The starting design was a nanobody that sat against nitrogen regulatory protein P-II 1 of Aeriscardovia aeriphila, mainly through its CDR1 and CDR3 loops.

Target sequence: MKIVTAVIKPECLDACKTALAQAGVRGMTLTSVSGFGQEVGHSEVYRGARYNSDLITRVRIDVVSADEDADTLVNVLVEAAKTGNDGDGFIWVAPLDRVVRINTGDENEAAL

Starting nanobody: QVQLVESGGGLVQAGGSLRLSCAASRRILFLILMAWFRQAPGKEREFVAKIEWSDGTTTYGDSVKGRFTISRDNAEYLVYLQMDSLKPEDTAVYYCAALQKRYSRGRAELKAYWGQGTQVTVSS

Co-folded model of the target and the binder:
């Protein structure tokens, strides 16, 4: 089992969701995240609140996958999130020891 | 690894009917089609029917057209073969197949999955 994780620009989220759905993926986890951008950042203070322009909002997508599907999911996400510009993000693949579908107790590939 | 499991085979008299089912063990990403093939003893494997997964378009082999109907449950990755007006010539092992588009090692490829087969015997 693998987990495929992408950190992408928020404006690419709809394209990624659509491409994953068209591939037959029905389940994913979405997380709003902040990170350092490749742009030179500026910190601004407004009425005592700190605004950091070098903190960039991104979306993290996690997809649980069978081992043989991981490369396909990487390709889907690269093509959907690619603009050719800085800050397009990263995708990584990590092993999972165990996956359990909560409502059925199905494990690993049977859980998908 | 995706597994295909056929069921519903058996013995039936000529003129009778059977319904075969095929279930995938999980969702198949980029599924192109599912199909039925058959192989009688001493003969080559013969195309029976296929269903395109994107739009449900069906195609049949000439020897079964009008008698057999392929259908699906898209959401559950199930495919069915309704076999009516069975003839002794329909006696064979029936195989479920699925065709997938995938990437492996950065290259696009087509992957075929085959079930183990289910015996259909049509007696006179």
């Amino acid at each position: 089992m693998k987990i495929v994780t992408a950190v992408i620009k928020p404006e690419c989220l709809d394209a990624c969701k659509t491409a994953l759905a068209q591939a037959g993926v029905r389940g994913m986890t979405l997380t709003s995240v902040s990170g350092f951008g490749q742009e030179v950042g500026h910190s601004e203070v407004y009425r005592g609140a700190r605004y950091n322009s070098d903190l960039i909002t991104r979306v993290r997508i996690d997809v649980v996958s069978a081992d043989e599907d991981a490369d396909t999911l990487v390709n889907v996400l690269v093509e959907a999130a690619k603009t050719g510009n800085d800050g397009d993000g990263f995708i990584w693949v990590a092993p999972l020891d165990r996956v359990v579908r909560i409502n059925t107790g199905d494990e690993n590939e049977a859980a998908l | 690894q995706v597994q295909l499991v056929e069921s519903g085979g058996g013995l039936v008299q000529a003129g009778g009917s059977l319904r075969l089912s095929c279930a995938a063990s999980r969702r198949i990403l980029f599924l192109i089609l599912m199909a039925w093939f058959r192989q009688a003893p001493g003969k080559e494997r013969e195309f029976v029917a296929k269903i395109e997964w994107s739009d449900g378009t069906t195609t049949y082999g000439d020897s079964v057209k009008g008698r057999f109907t392929i259908s699906r449950d898209n959401a559950e990755y199930l495919v069915y073969l309704q076999m009516d007006s069975l003839k002794p010539e329909d006696t064979a092992v029936y195989y479920c197949a699925a065709l997938q588009k995938r990437y492996s090692r950065g290259r696009a490829e087509l992957k075929a999955y085959w079930g183990q087969g289910t015996q259909v015997t049509v007696s006179s």

Residues are numbered sequentially along each chain, not by an antibody scheme. All structures and effects on binding described here were predicted by computation, not measured.

CDR1 lay over the target's Ala23 to Arg26 and reached its acidic Glu68, Asp69 and Glu109, while CDR3 met the helical residues Asp71, Thr72 and Asn75. The nanobody's framework added backbone hydrogen bonds, from Gln1 to target Glu68 and Glu109 and from Ala75 to target Arg26. Each trial mutated the nanobody and was compared with the baseline, the best design up to that point.

## Trial 1: R26L and Y103F

In CDR1, Arg26 formed salt bridges with target Glu68, Asp69 and Glu109. In CDR3, Tyr103 lay against target Asp71, Thr72 and Asn75, hydrogen bonding to the last two. The double mutant scored far below the baseline and had no reliable pose. Both replacements removed polar groups facing a polar surface, so either could have been responsible.

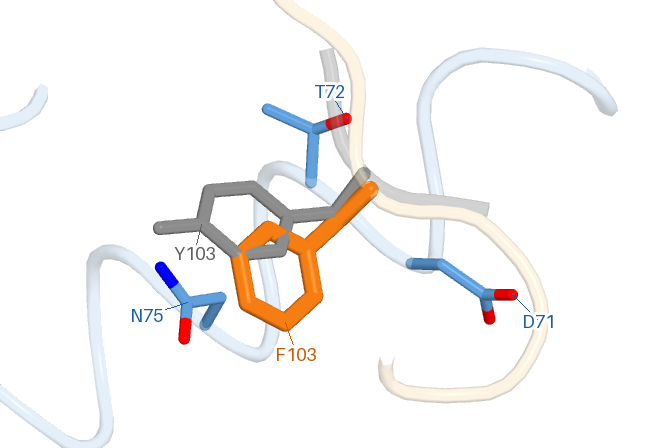
Y103F beside target Asp71, Thr72 and Asn75, with the old side chain gray, the new one orange and target residues blue. Here and below, any dashes link polar atoms that lie close in one sampled model; a bond that most other predictions lack is treated as absent in the text.

## Trial 2: F30I and R105I

Phe30 in CDR1 touched target Ala23, Thr72 and Val76 and shared a backbone hydrogen bond with Ala23. The backbone of Arg105 in CDR3 bonded to target Asp71. The variant scored level with the baseline and was not kept. Ile30 retained all but the Val76 contact, while Ile105 only grazed Asp71. Neither original side chain appeared essential.

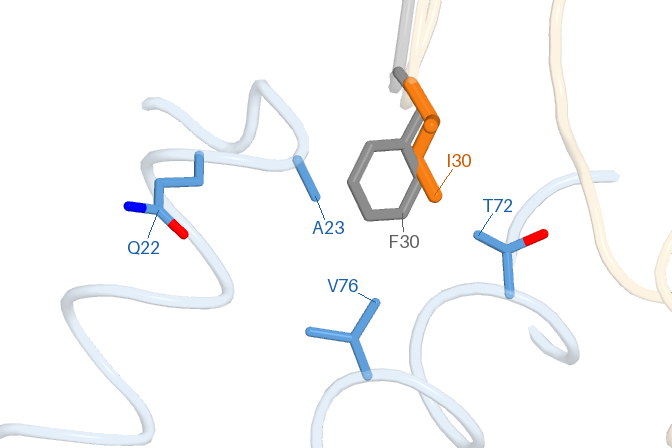
F30I with target Gln22, Ala23, Thr72 and Val76.

## Trial 3: R26G and F30Y

These mutations removed the salt-bridging side chain of the nanobody's Arg26 and added a hydroxyl to the ring touching target Ala23, Thr72 and Val76. The result scored far below the baseline. No dependable pose emerged, plausibly because glycine offered the acidic patch nothing, though Tyr30 may have contributed.

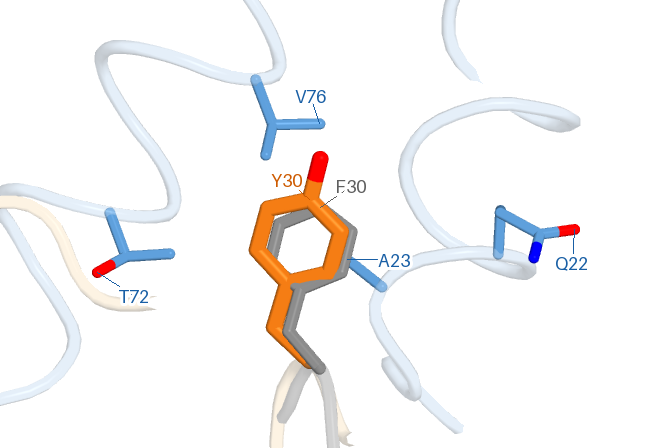
F30Y with target Gln22, Ala23, Thr72 and Val76.

## Trial 4: R26K and S104N

Lysine preserved the positive charge facing target Glu68, Asp69 and Glu109, and asparagine replaced a CDR3 serine that brushed target Asp71. This pair scored below the baseline, again with an uncertain pose. Charge alone may not have been enough at position 26, although the effect of Asn104 could not be separated.

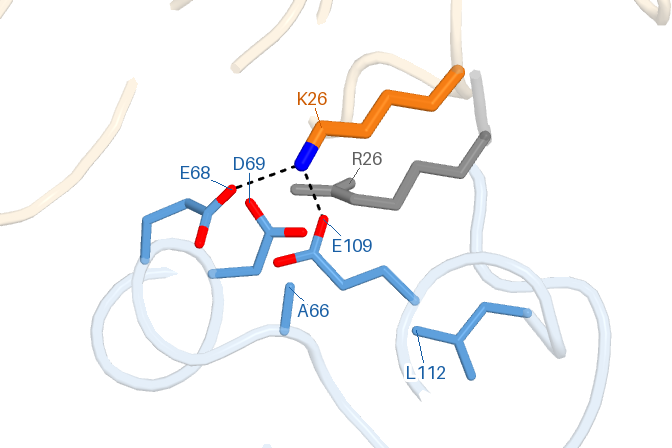
R26K with target Ala66, Glu68, Asp69, Glu109 and Leu112.

## Trial 5: R26Y and F30L

The nanobody's Arg26, which bridged the acidic patch and touched target Leu112, became aromatic, while Phe30, over target Ala23, Thr72 and Val76, became aliphatic. The design scored far above the baseline and replaced it.

Tyr26 packed against target Ala66 and Glu109 and hydrogen bonded to Glu68. Leu30 made the same contacts as Ile30 had. The nanobody's Arg27 also moved away from target Arg26, touching Leu112 and bonding to the Val64 backbone. A ring tipped with a hydrogen bond donor probably suited this partly nonpolar, partly acidic site, but neither mutation was tested alone.

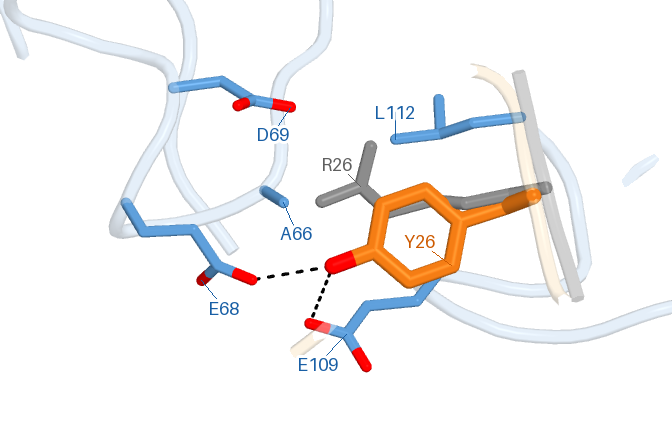
R26Y with target Ala66, Glu68, Asp69, Glu109 and Leu112.

## Trial 6: L29H and Q100N

Leu29 in CDR1 nestled among target Gly24, Val25, Asp69 and Leu73, whereas Gln100 in CDR3 only skimmed Asp69. With both changed, the design scored far below the baseline and could not be placed with confidence. A polar histidine in a largely nonpolar pocket was the likelier cause.

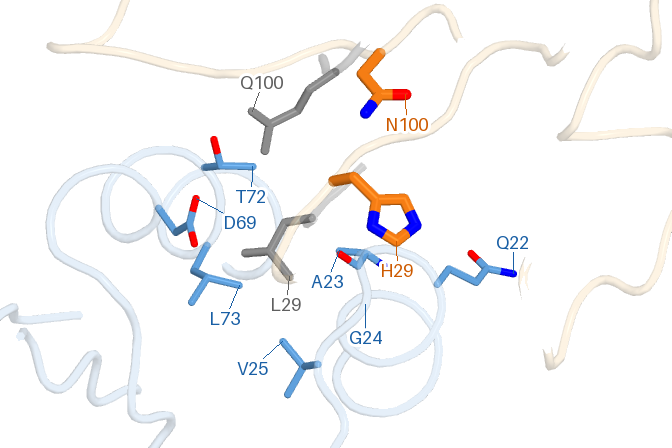
L29H and Q100N with target Gln22 to Val25, Asp69, Thr72 and Leu73.

## Trial 7: Q100R and R105G

Gln100 had only a slight contact with target Asp69, and Arg105 held target Asp71 through its backbone. The variant scored above the baseline and was carried forward.

Arg100 formed a salt bridge with Asp69, and Gly105 kept the backbone bond. The nanobody's Arg102 gained a salt bridge with target Glu68, and its Val2 took over Gln1's backbone bond to that residue. Its Arg27, however, lost the Val64 bond and approached target Arg101. Better charge pairing probably explained the gain, though glycine may also have helped the loop settle.

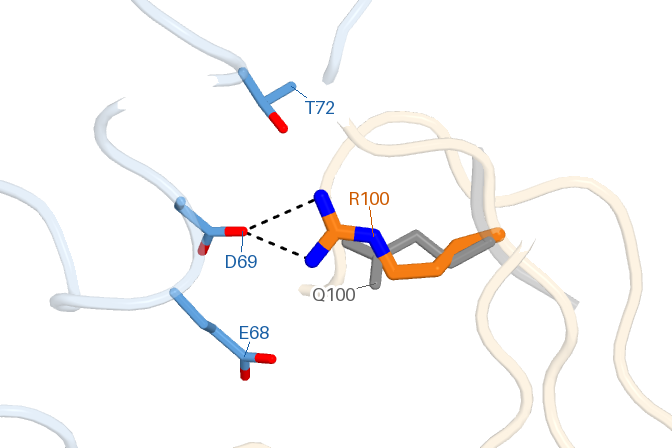
Q100R with target Glu68, Asp69 and Thr72.

## Trial 8: R100T and Y103R

Arg100 paired with target Asp69, and Tyr103 covered target Asp71, Thr72 and Asn75. Replacing them gave a design that scored far below the baseline. Thr100 made no lasting contact, and the nanobody's Arg102 lost its salt bridge too. Arg103 kept the backbone bond to Thr72 but neither packed on it nor bonded to Asn75. Both the lost charge pairs and the missing ring probably mattered.

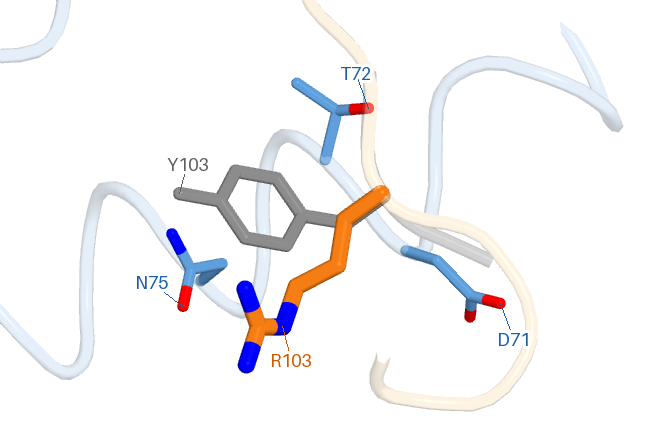
Y103R with target Asp71, Thr72 and Asn75.

## Trial 9: R27Y and L30D

Arg27 in CDR1 rested on target Arg26, near the like charge of target Arg101, and Leu30 touched target Ala23 and Thr72. The mutant scored far below the baseline. Tyr27 made only glancing contacts, and Asp30 kept the backbone bond but lost the packing. A carboxylate was probably ill suited to a spot that had accepted nonpolar side chains.

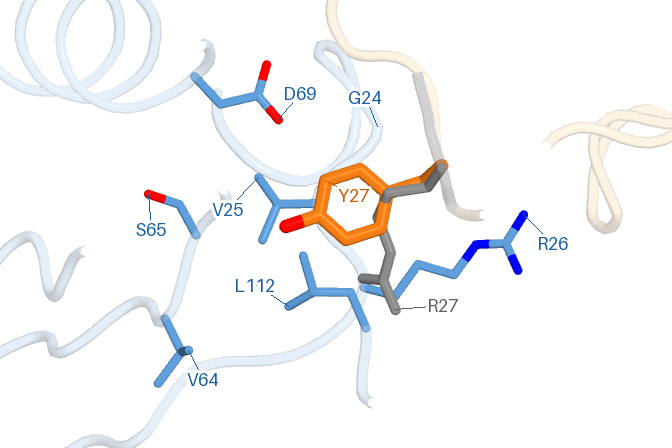
R27Y with target Gly24 to Arg26, Val64, Ser65, Asp69 and Leu112.

## Trial 10: Y26F and L30I

In this baseline, Tyr26 hydrogen bonded to target Glu68 and Glu109 and packed on Ala66, Glu109 and Leu112, while Leu30 lay on target Ala23 and Thr72. The two conservative changes scored far below the baseline. Phe26 lost both hydrogen bonds and shifted onto Glu109 and Ala110. Ile30 matched leucine's contacts and had been tolerated in trial 2, which pointed to the missing hydroxyl as the main cause.

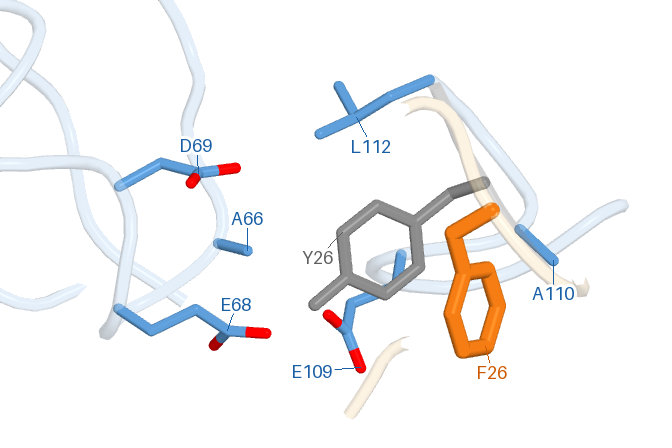
Y26F with target Ala66, Glu68, Asp69, Glu109, Ala110 and Leu112.

## Trial 11: R102L and S104A

In CDR3, Arg102 formed a salt bridge with target Glu68, and Ser104 lightly touched target Asp71. The variant scored about even with the baseline, which was retained. Leu102 only grazed target Thr72, and Ala104 stayed marginal. The salt bridge therefore seemed dispensable, perhaps because other nanobody residues also engaged Glu68.

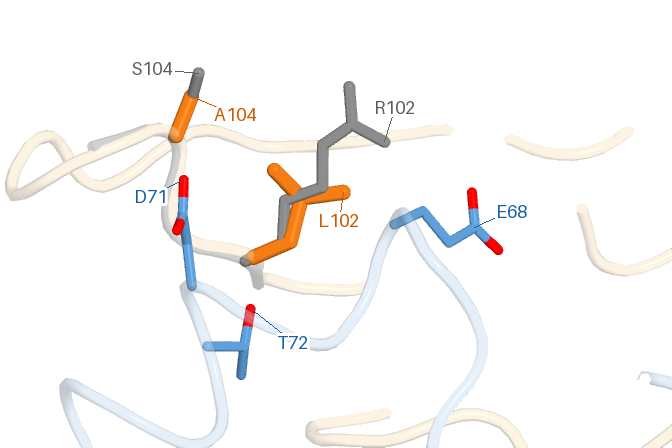
R102L and S104A with target Glu68, Asp71 and Thr72.

## Trial 12: L29I and G105L

Leu29 filled the pocket of target Gly24, Val25, Asp69 and Leu73, and the Gly105 backbone bonded to target Asp71. This combination scored below the baseline. Ile29 no longer reached Leu73, Leu105 lost the backbone bond, and the nanobody's Arg102 lost its salt bridge. A poorer fit at either mutated site could have accounted for the drop.

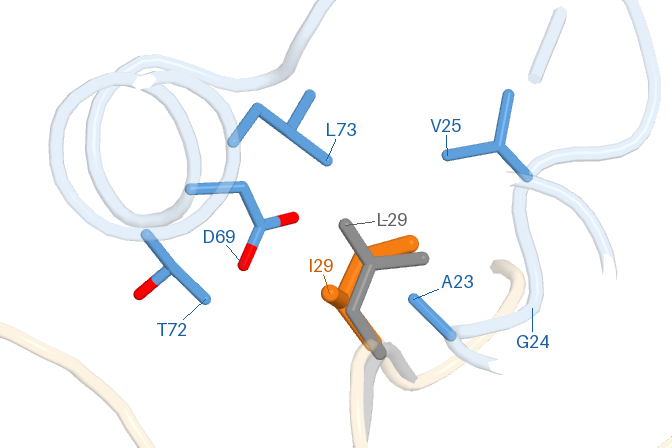
L29I with target Ala23 to Val25, Asp69, Thr72 and Leu73.

## Trial 13: I28Y and G105L

Ile28 in CDR1 made only slight contact with target Ala23, and Gly105 bonded to target Asp71. The design scored far below the baseline. Leu105 again lost that bond, and Tyr28 merely brushed target Asp69. Hydrogen bonds from the nanobody's Val2 to Glu68 and from its Tyr26 to Glu109 also disappeared, suggesting that the added bulk disturbed neighbouring residues.

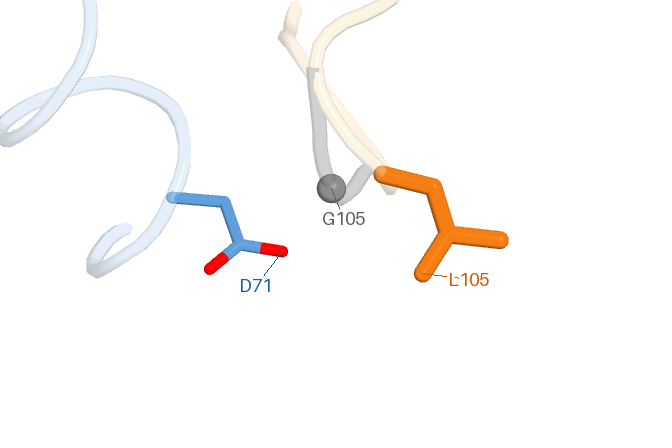
G105L with target Asp71.

## Trial 14: R102E and Y113W

Both CDR3 residues engaged target Glu68, Arg102 through a salt bridge and Tyr113 through packing and a hydrogen bond. Their replacement scored far below the baseline. Glu102 only skimmed target Thr72, Trp113 had no stable contact, and the nanobody's Gln1 and Tyr26 lost their bonds to Glu109. Since removing Arg102 had been tolerated, the likely causes were a new negative charge near an acidic surface, the loss of Tyr113, or both.

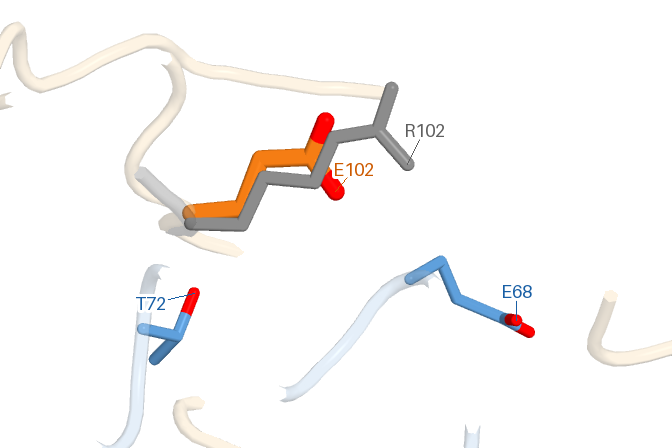
R102E with target Glu68 and Thr72.

## Trial 15: R27A and G106K

The nanobody's Arg27 lay against target Arg26 and close to target Arg101, while Gly106 in CDR3 had no regular contact. The variant scored above the baseline and took its place.

Ala27 lightly touched target Gly24, and Lys106 grazed target Asn75, which now bonded to the Gly105 backbone instead of Tyr103. Relief of charge repulsion was a plausible reason, though Lys106 may have shared the credit. Tyr27 had also removed that charge in trial 9, but it was bulkier and came with Asp30.

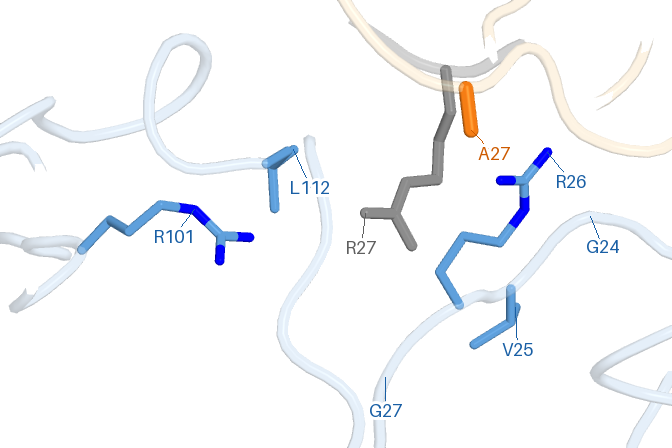
R27A with target Gly24 to Gly27, Arg101 and Leu112.

## Trial 16: Y26N and G105S

Tyr26 packed on target Ala66, Glu109 and Leu112 and bonded to Glu68, and the Gly105 backbone bonded to target Asp71 and Asn75. The mutant scored far below the baseline. Ser105 kept both bonds, but Asn26 barely reached Glu109, and the nanobody's Val2 and Tyr113 each lost a contact with Glu68. Asparagine was probably too short to stand in for tyrosine.

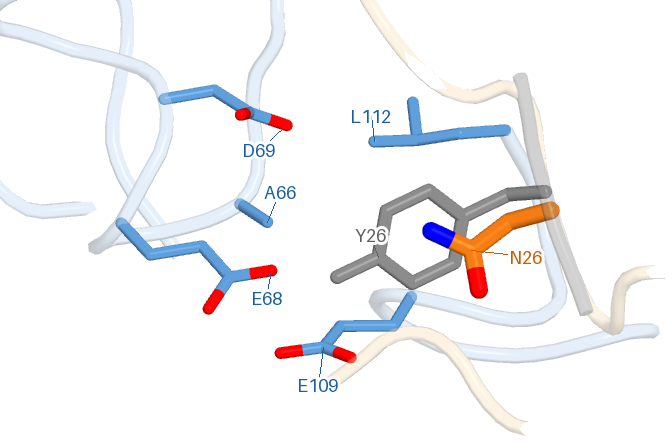
Y26N with target Ala66, Glu68, Asp69, Glu109 and Leu112.

## Trial 17: I28V and Y103Q

Ile28 brushed target Ala23, while Tyr103 lay across target Asp71, Thr72 and Asn75 with a backbone bond to Thr72. This pair scored far below the baseline. Both new residues kept those contacts, and only the bond from the nanobody's Gly105 to Asn75 was lost. The contacts did not explain so large a drop.

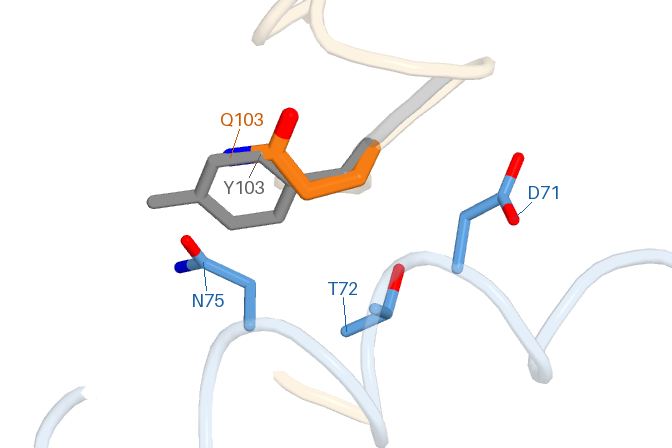
Y103Q with target Asp71, Thr72 and Asn75.

## The final design and what the target favors

The best design came from trial 15 and carried R26Y, R27A, F30L, Q100R, R105G and G106K. It scored far above the starting nanobody, and its interface was predicted with confidence.

Final nanobody: QVQLVESGGGLVQAGGSLRLSCAASYAILLLILMAWFRQAPGKEREFVAKIEWSDGTTTYGDSVKGRFTISRDNAEYLVYLQMDSLKPEDTAVYYCAALRKRYSGKRAELKAYWGQGTQVTVSS

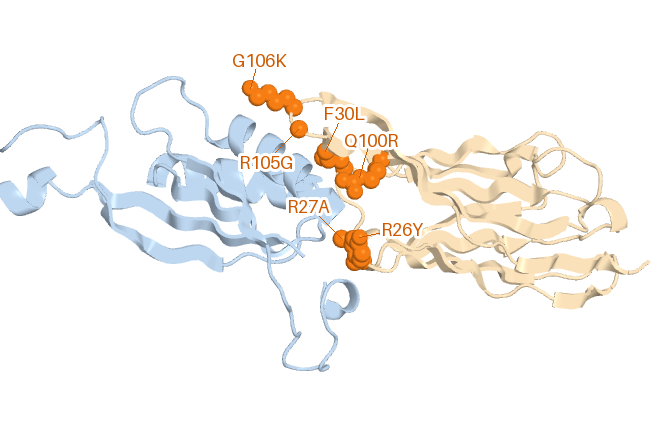
The final complex, with the target pale blue, the nanobody pale orange and side chains that differ from the start as orange spheres.

Although the mutations always came in pairs, the predictions favored a consistent pattern. In CDR1, they favored tyrosine at 26, with its ring against target Ala66, Glu109 and Leu112 and its hydroxyl at Glu68. They also favored leucine at 29 in the pocket by target Val25 and Leu73, a nonpolar residue such as leucine at 30, and a small, neutral residue at 27 near the target's arginines.

In CDR3, they favored arginine at 100 opposite target Asp69, tyrosine at 103 on the helix, and glycine at 105 with its backbone bonded to Asp71 and Asn75. Tyr113 helped cover target Glu68, whereas positions 102 and 104 tolerated some change. The predictions argued against acidic residues at 30 or 102, histidine at 29, leucine at 105, and replacing Ile28 or any of the tyrosines at 26, 103 and 113.